Biochemist: The target is an Asp23/Gls24 family envelope stress response protein from Bacillota.

Target sequence: MGVHFENEFGKIEITNDCIATIIGLSCMESYGVVGMASKSVADGIVTLLGRENLQKGIKVLAENDVVNVDIHIIVEYGTRIPVIAENIKERVSYAIEKYTGLKPGIINIFVDGIRL

Starting minibinder: EEYTFILNEESLKKIKKIPKKSKQQENFLEMLKPLDKNTKGKIRLKVIKKDGKTDFTASLIKKQ

Here is the predicted structure of the unmutated complex.
């Protein structure tokens, strides 16, 4: 499933995995973010994701003209988490609108871990 | 007429030469430039030319 845009010149389709990768790259640019996180269902262990797998820490749900996102991150010790979260929301909202042309919706930030 | 590319600097140059693109299509292609270096060839770009229209699809290449 993905985001579709269409007009008289043709259409653009961006898959959810591609959108998630774009969002992950934007998050990596944010101050205080160590990286994207994946949490194991089996044992709850949190893994810091490599750049090849950023999409695994991000869930994208595109409905109608709105893109909603769940973002899992690991942050640096001593940073102010609410500030980081607001920064990420701004960056991700901009990226969603810019890359898809759709409205950014709800952006949930999950801090799965803190690096000391 | 259907073409499939690995997203990179060379393929983007070829695709940008396609005429009669909407502003949204042009913005989409411009935004793809930084993904080339950050994804290391993991993004597939499909171009379909049909009935005077050009469709673009960007997807993540899955490992086999």
């Amino acid at each position: 499933m993905g985001v579709h845009f269409e007009n008289e010149f043709g259409k653009i389709e961006i898959t959810n995995d591609c959108i998630a990768t774009i969002i992950g790259l934007s998050c990596m640019e944010s101050y205080g973010v160590v990286g994207m996180a994946s949490k194991s269902v089996a044992d709850g262990i949190v893994t810091l994701l490599g750049r090849e797998n950023l999409q695994k820490g991000i869930k994208v749900l595109a409905e109608n003209d709105v893109v909603n996102v769940d973002i899992h991150i690991i942050v640096e010790y001593g940073t102010r988490i609410p500030v980081i979260a607001e920064n990420i929301k701004e960056r991700v909202s901009y990226a969603i609108e810019k890359y898809t042309g759709l409205k950014p919706g709800i952006i949930n930030i999950f801090v799965d871990g803190i690096r000391l | 007429e259907e073409y499939t590319f690995i997203l990179n600097e060379e393929s983007l140059k070829k695709i940008k030469k396609i005429p009669k693109k909407s502003k949204q299509q042009e913005n989409f292609l411009e935004m793809l430039k930084p993904l080339d270096k950050n994804t290391k060839g993991k993004i597939r770009l499909k171009v379909i030319k049909k009935d005077g229209k050009t469709d673009f699809t960007a997807s993540l290449i899955k490992k086999q």

Structural biologist: Every structure and effect here comes from a model's prediction of the interface, not from measurement.

Biochemist: What does Gln25Ala/Phe28Pro/Phe56Arg do to the binder?

Structural biologist: The calculation disfavors it. Neither this mutant nor the starting design settles into a reliable pose, so contacts cannot explain why. The start remains the current lead.

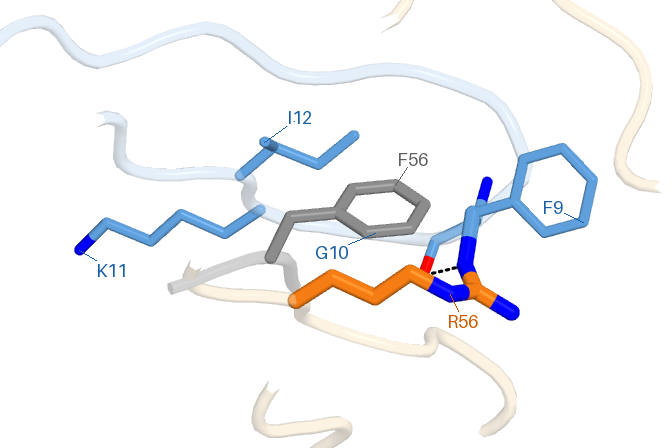
Phe56Arg near target Phe9, Lys11 and Ile12, with the old binder overlaid on the new pose, the old side chain gray, the new orange and target residues blue. Here and below, any dashes link polar atoms that lie close in one sampled model; a bond that most other predictions lack is treated as absent in the text.

Biochemist: And Gln25Tyr/Thr54Val?

Structural biologist: It is far more likely to bind, by the model, and becomes the current lead. A defined pose appears. Tyr25, in the binder's second helix, rests against target Phe9, Gly10 and Ile12 and hydrogen-bonds to the backbone of Gly10 and Lys11. Val54, in its third strand, pairs backbones with target Phe9. Tyrosine offers both a ring and a hydroxyl, while valine suits strands, so either could help.

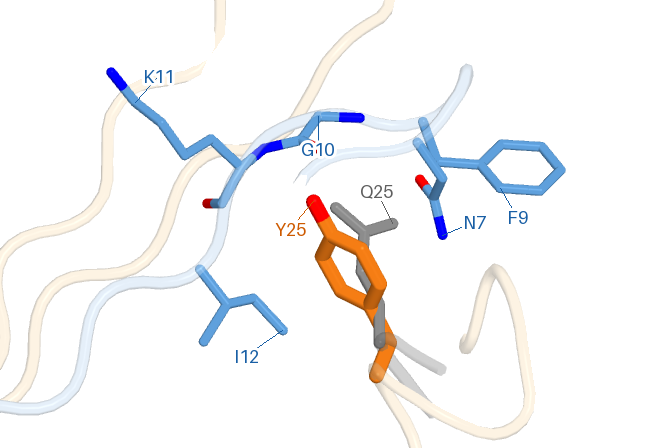
Gln25Tyr beside target Phe9, Gly10, Lys11 and Ile12.

Biochemist: What about Pro34Ile/Phe56Leu?

Structural biologist: The predicted effect is positive, so both edits carry forward. Ile34 touches target Ile22 as proline did, and Leu56 keeps phenylalanine's contact with target Ile12 and backbone bonds to Lys11 and Glu13. The contacts show no gain, though removing proline may steady the helix.

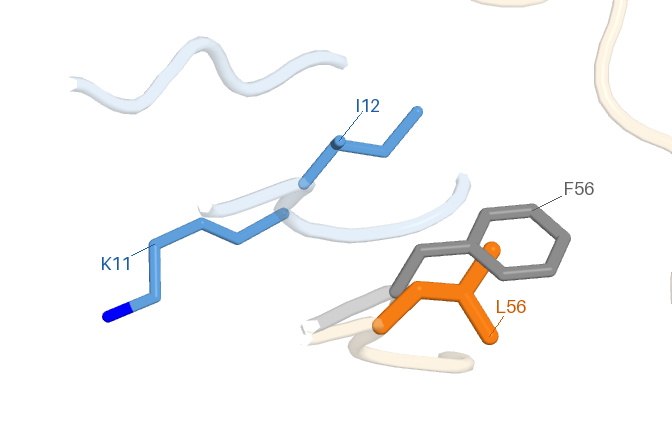
Phe56Leu beside target Lys11 and Ile12.

Biochemist: How do the loop edits Ser22Asp/Lys42Leu fare?

Structural biologist: The prediction barely moves, and the current lead stays. Ser22 only grazed target Asn7, whereas Asp22 hydrogen-bonds to it and touches Phe9. Leu42 lies against target Glu52 as lysine did, but without the complementary charge, which might offset a gain.

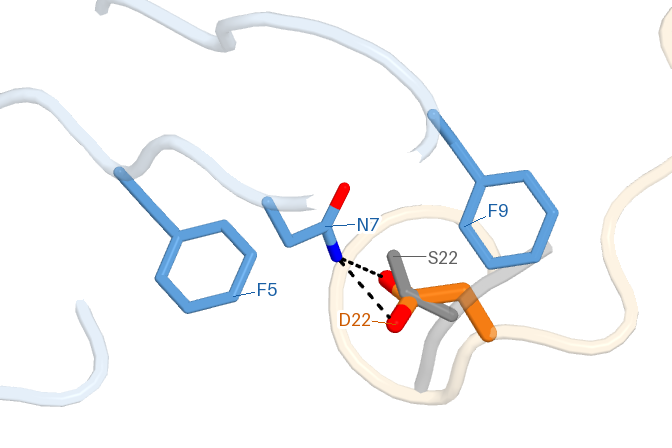
Ser22Asp near target Phe5, Asn7 and Phe9.

Biochemist: Next is Gln24Tyr/Thr39Glu/Thr57Asn.

Structural biologist: That mutant is strongly disfavored by the calculation. Tyr24 keeps the helix's contact with target Phe5 and adds Gly101, while Asn57 adds a hydrogen bond to target Glu13. Thr39 brushed target Thr21 and Arg51, but Glu39 sits against Glu52, displacing the binder's Lys42 as its partner. Two neighboring acids may be the cost.

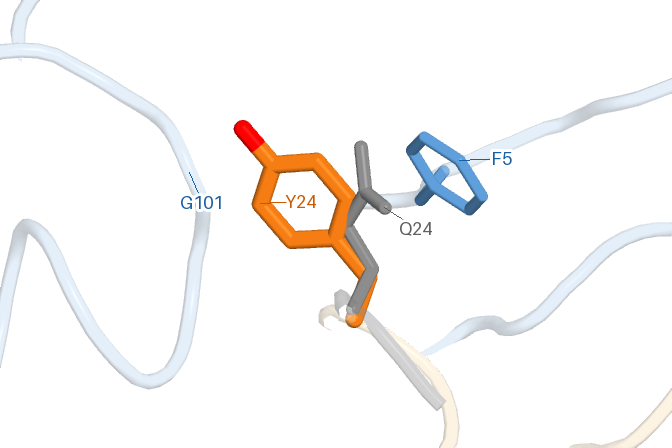
Gln24Tyr beside target Phe5 and Gly101.

Biochemist: And Lys20Pro/Ser22Asp/Thr39Val, all in loops?

Structural biologist: The calculation favors it, making it the current lead. Position 20 moves from target Ile12 to Phe9, where proline's ring offers a nonpolar surface. Asp22 again engages target Asn7 and Phe9, and Val39 turns threonine's glancing touch into packing against target Thr21 and Arg51. The binder's Gln24 also gains bonds to the backbone of target Lys98 and Tyr99. No edit can claim sole credit.

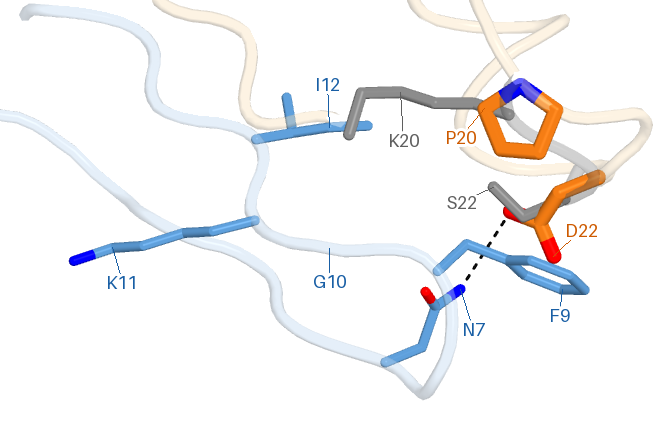
Lys20Pro and Ser22Asp near target Asn7, Phe9 and Ile12.

Biochemist: What happens with Ala58Gly/Leu60Val in the third strand?

Structural biologist: Binding becomes less likely, by the model. Gly58 keeps alanine's backbone pairing with target Glu13 and Thr15, but its flexibility may loosen the strand. The shorter Val60 retains target Asp17 and trades Gln55 for Cys18. The binder's Val39 also loses its packing.

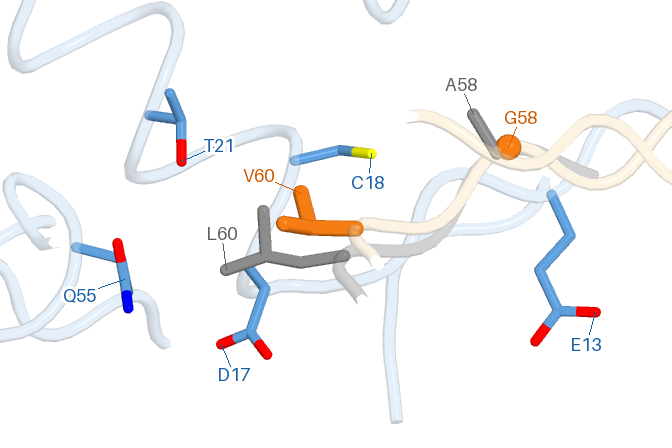
Ala58Gly and Leu60Val near target Glu13, Asp17, Cys18 and Gln55.

Biochemist: And Lys42Tyr/Ala58Leu?

Structural biologist: The predicted effect is negative. Leu58 preserves the strand pairing and reaches target Cys18, while Tyr42 still touches target Glu52. Losing lysine's charge or crowding position 58 could be responsible, but the contacts do not settle it.

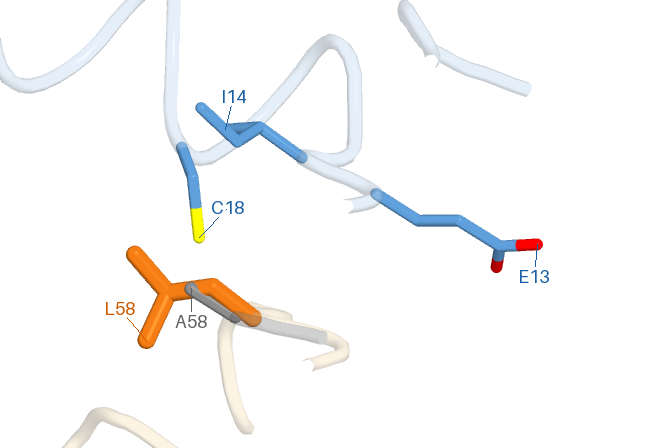
Ala58Leu near target Glu13, Ile14 and Cys18.

Biochemist: What of Met31Phe/Ala58Phe/Ser59Gly?

Structural biologist: By the model, it is much less likely to bind. Phe31 adds target Cys18 to methionine's partners, Ile14, Ile22 and Tyr99, and Phe58 reaches target Ile12. However, Gly59 only skims target Thr15, where serine packed, and the binder's Asp22 loses both contacts. Two added rings may overfill the interface.

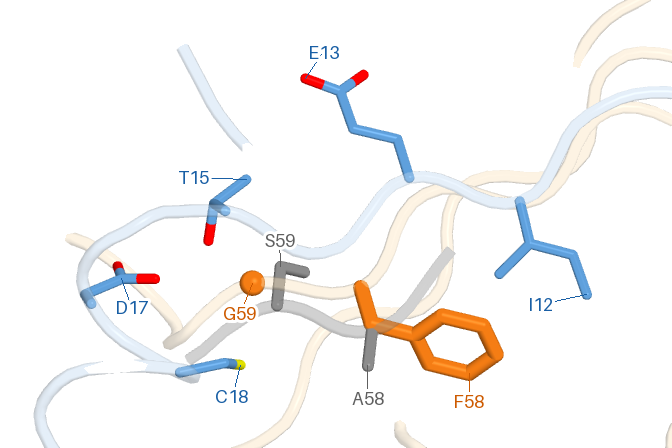
Ala58Phe and Ser59Gly near target Ile12, Glu13, Thr15 and Cys18.

Biochemist: How about Tyr25Leu/Phe28His in the second helix?

Structural biologist: The predicted effect is strongly negative. Leu25 keeps only target Ile12, giving up tyrosine's packing and backbone hydrogen bonds around Phe9 to Lys11. His28 gains target Phe5 and a bond to the Tyr99 backbone, but puts a polar ring on Ile12 and Ile14, which probably suit phenylalanine better.

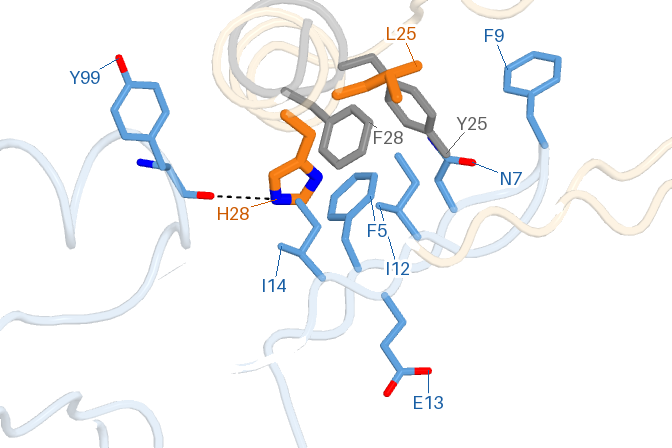
Tyr25Leu and Phe28His near target Phe9, Ile12, Ile14 and Tyr99.

Biochemist: And Asp22Ala/Leu56Gly?

Structural biologist: The calculation heavily disfavors it. Ala22 has no lasting contact where aspartate held target Asn7 and Phe9. Gly56 retains the backbone bonds to target Lys11 and Glu13, yet removing leucine may destabilize the binder's strand.

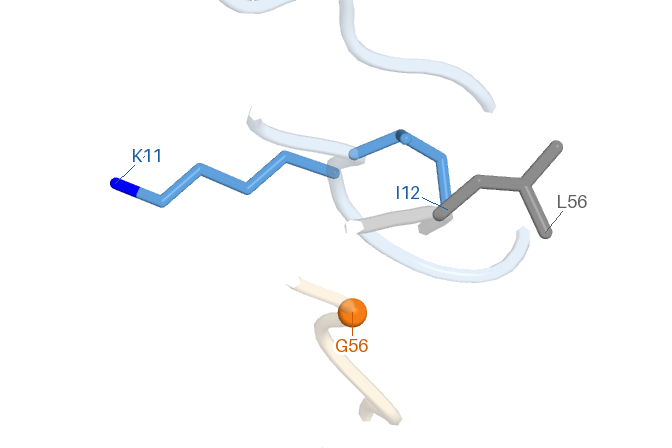
Leu56Gly beside target Lys11 and Ile12.

Biochemist: What does Gln24Asn/Phe28Asp/Leu35Met do?

Structural biologist: It makes binding far less likely, by the model. The shorter Asn24 keeps target Phe5 but loses Ile12 and the backbone bonds to Lys98 and Tyr99. Met35 trades target Ile22 for Cys18. Asp28 hydrogen-bonds to target His4, but places a charge against Ile12 and Ile14, probably an expensive substitute for phenylalanine.

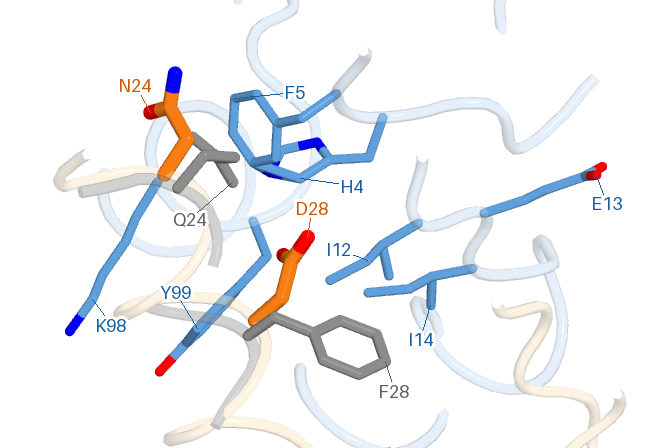
Phe28Asp and Gln24Asn near target His4, Phe5, Ile12 and Ile14.

Biochemist: And Met31Ile/Ile34Glu/Asp55Asn?

Structural biologist: There is a large negative predicted effect. Ile31 loses methionine's reach to target Ile22. Glu34 brings a charge onto that nonpolar residue and close to target Glu29, which likely repels it. Asn55 preserves aspartate's contacts with target Lys11, though without the opposite charge.

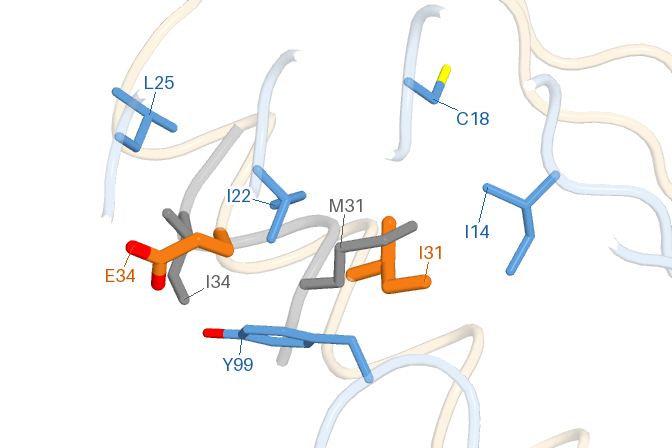
Met31Ile and Ile34Glu near target Ile14, Ile22 and Tyr99.

Biochemist: What about Glu30Asp/Asp36Ala/Lys46Arg?

Structural biologist: This mutant is favored by the calculation and becomes the current lead. Asp30 keeps glutamate's salt bridge to target Lys98 and now packs against it too. The binder's Gln24 switches its hydrogen bonding to target Asn7. Positions 36 and 46 have no persistent target contact before or after, so any contribution is presumably indirect, such as alanine stabilizing the helix.

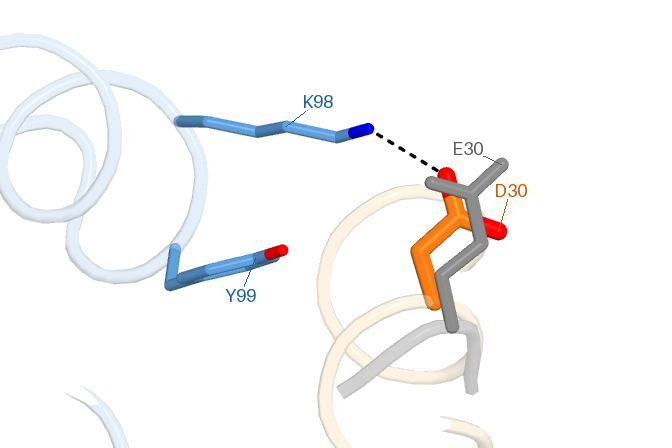
Glu30Asp beside target Lys98 and Tyr99.

Biochemist: Then Met31Ser/Leu35Ser/Asn38Leu?

Structural biologist: The model makes it much less likely to bind. Both serines lose target Ile22 and lie by Tyr99, with Ser31 also losing Ile14. Leu38 keeps target Leu25 but cannot make asparagine's hydrogen bond to Arg51. The binder's Asp30 salt bridge disappears too, suggesting that the helix slips without its nonpolar anchors.

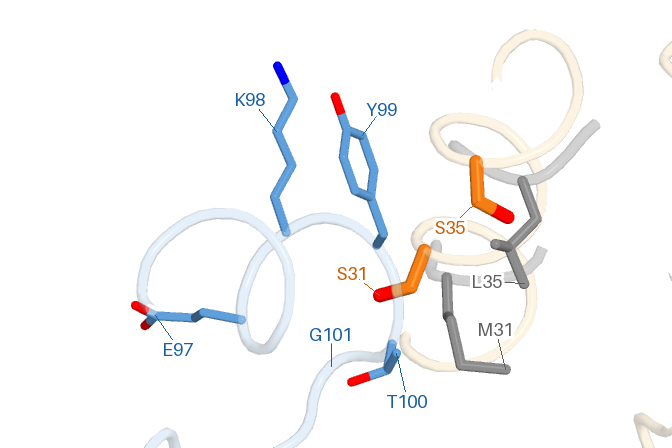
Met31Ser and Leu35Ser near target Lys98, Tyr99 and Thr100, with the old binder overlaid on the new pose.

Biochemist: And Gln24Tyr/Asn27Asp/Lys53Trp?

Structural biologist: It is sharply disfavored by the calculation. Tyr24 keeps target Phe5 but loses the bond to Asn7. Asp27 exchanges a hydrogen bond to the target's Lys98 backbone for a salt bridge with that residue. Trp53 adds target Glu6 to lysine's partners, Phe9 and Gly10. The lost hydrogen bonds may outweigh these gains.

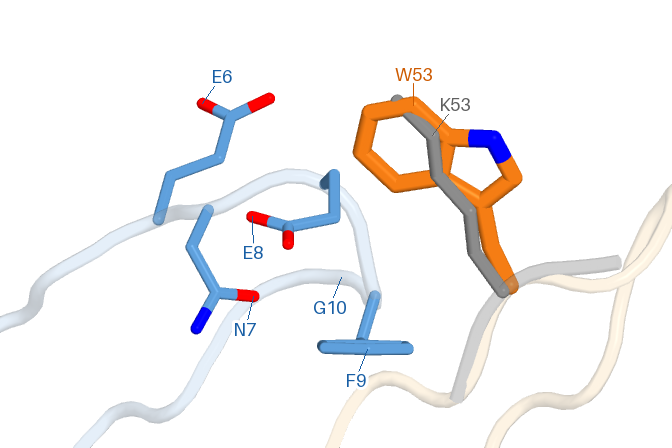
Lys53Trp near target Glu6, Phe9 and Gly10.

Biochemist: How does Asn38Gln/Leu60Ile fare?

Structural biologist: The predicted effect is about neutral, and the current lead stays. Gln38 preserves the contact with target Leu25 and the bond to Arg51. Ile60 keeps target Asp17 and Gln55 and adds Cys18. Both positions seem to tolerate close relatives.

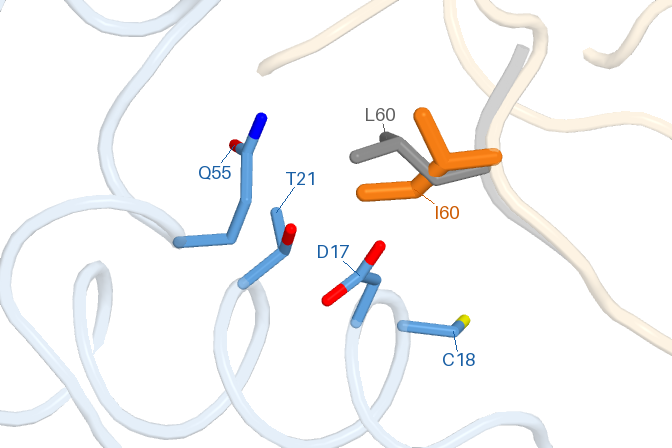
Leu60Ile near target Asp17, Cys18 and Gln55.

Biochemist: Which design is best overall?

Structural biologist: The current lead, which has a confident predicted interface and is far more likely to bind than the start, by the model. It carries Lys20Pro/Ser22Asp/Gln25Tyr/Glu30Asp/Pro34Ile/Asp36Ala/Thr39Val/Lys46Arg/Thr54Val/Phe56Leu.

Final sequence: EEYTFILNEESLKKIKKIPPKDKQYENFLDMLKILAKNVKGKIRLRVIKKDGKVDLTASLIKKQ

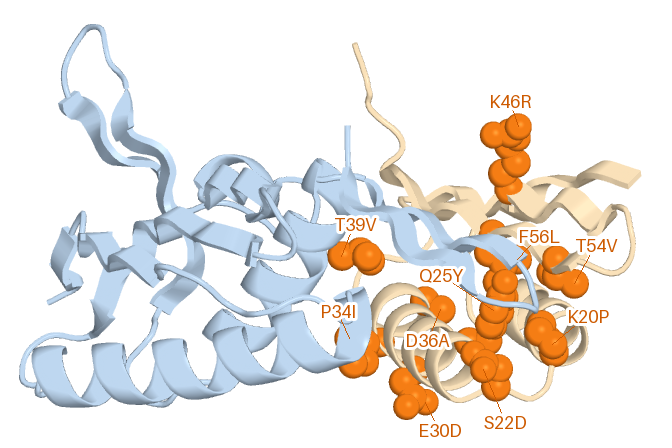
The final complex, with the target pale blue, the binder pale orange and side chains that differ from the start as orange spheres.

Biochemist: So what does this target want from a binder?

Structural biologist: The predictions favor a strand and a helix working together. Binder residues 54 to 58 pair backbones with the target's Phe9 to Thr15 stretch. On the helix, Tyr25 supplies a ring and hydrogen bonds around target Phe9 to Ile12, while nonpolar Phe28, Met31, Ile34 and Leu35 cover target Ile12, Ile14, Ile22 and Tyr99.

Around that core, they favor Asp22 and Gln24 toward target Asn7, Asn27 and Asp30 toward target Lys98, and an amide at 38 toward target Arg51. Small nonpolar residues suit loop positions 20 and 39.

The calculation disfavors mutants with glycine in the pairing strand, bulk at 24 or 58, polar residues on the helix's nonpolar face, or acids beside target Glu29 and Glu52. These edits all come in combinations, so their individual roles remain inferences.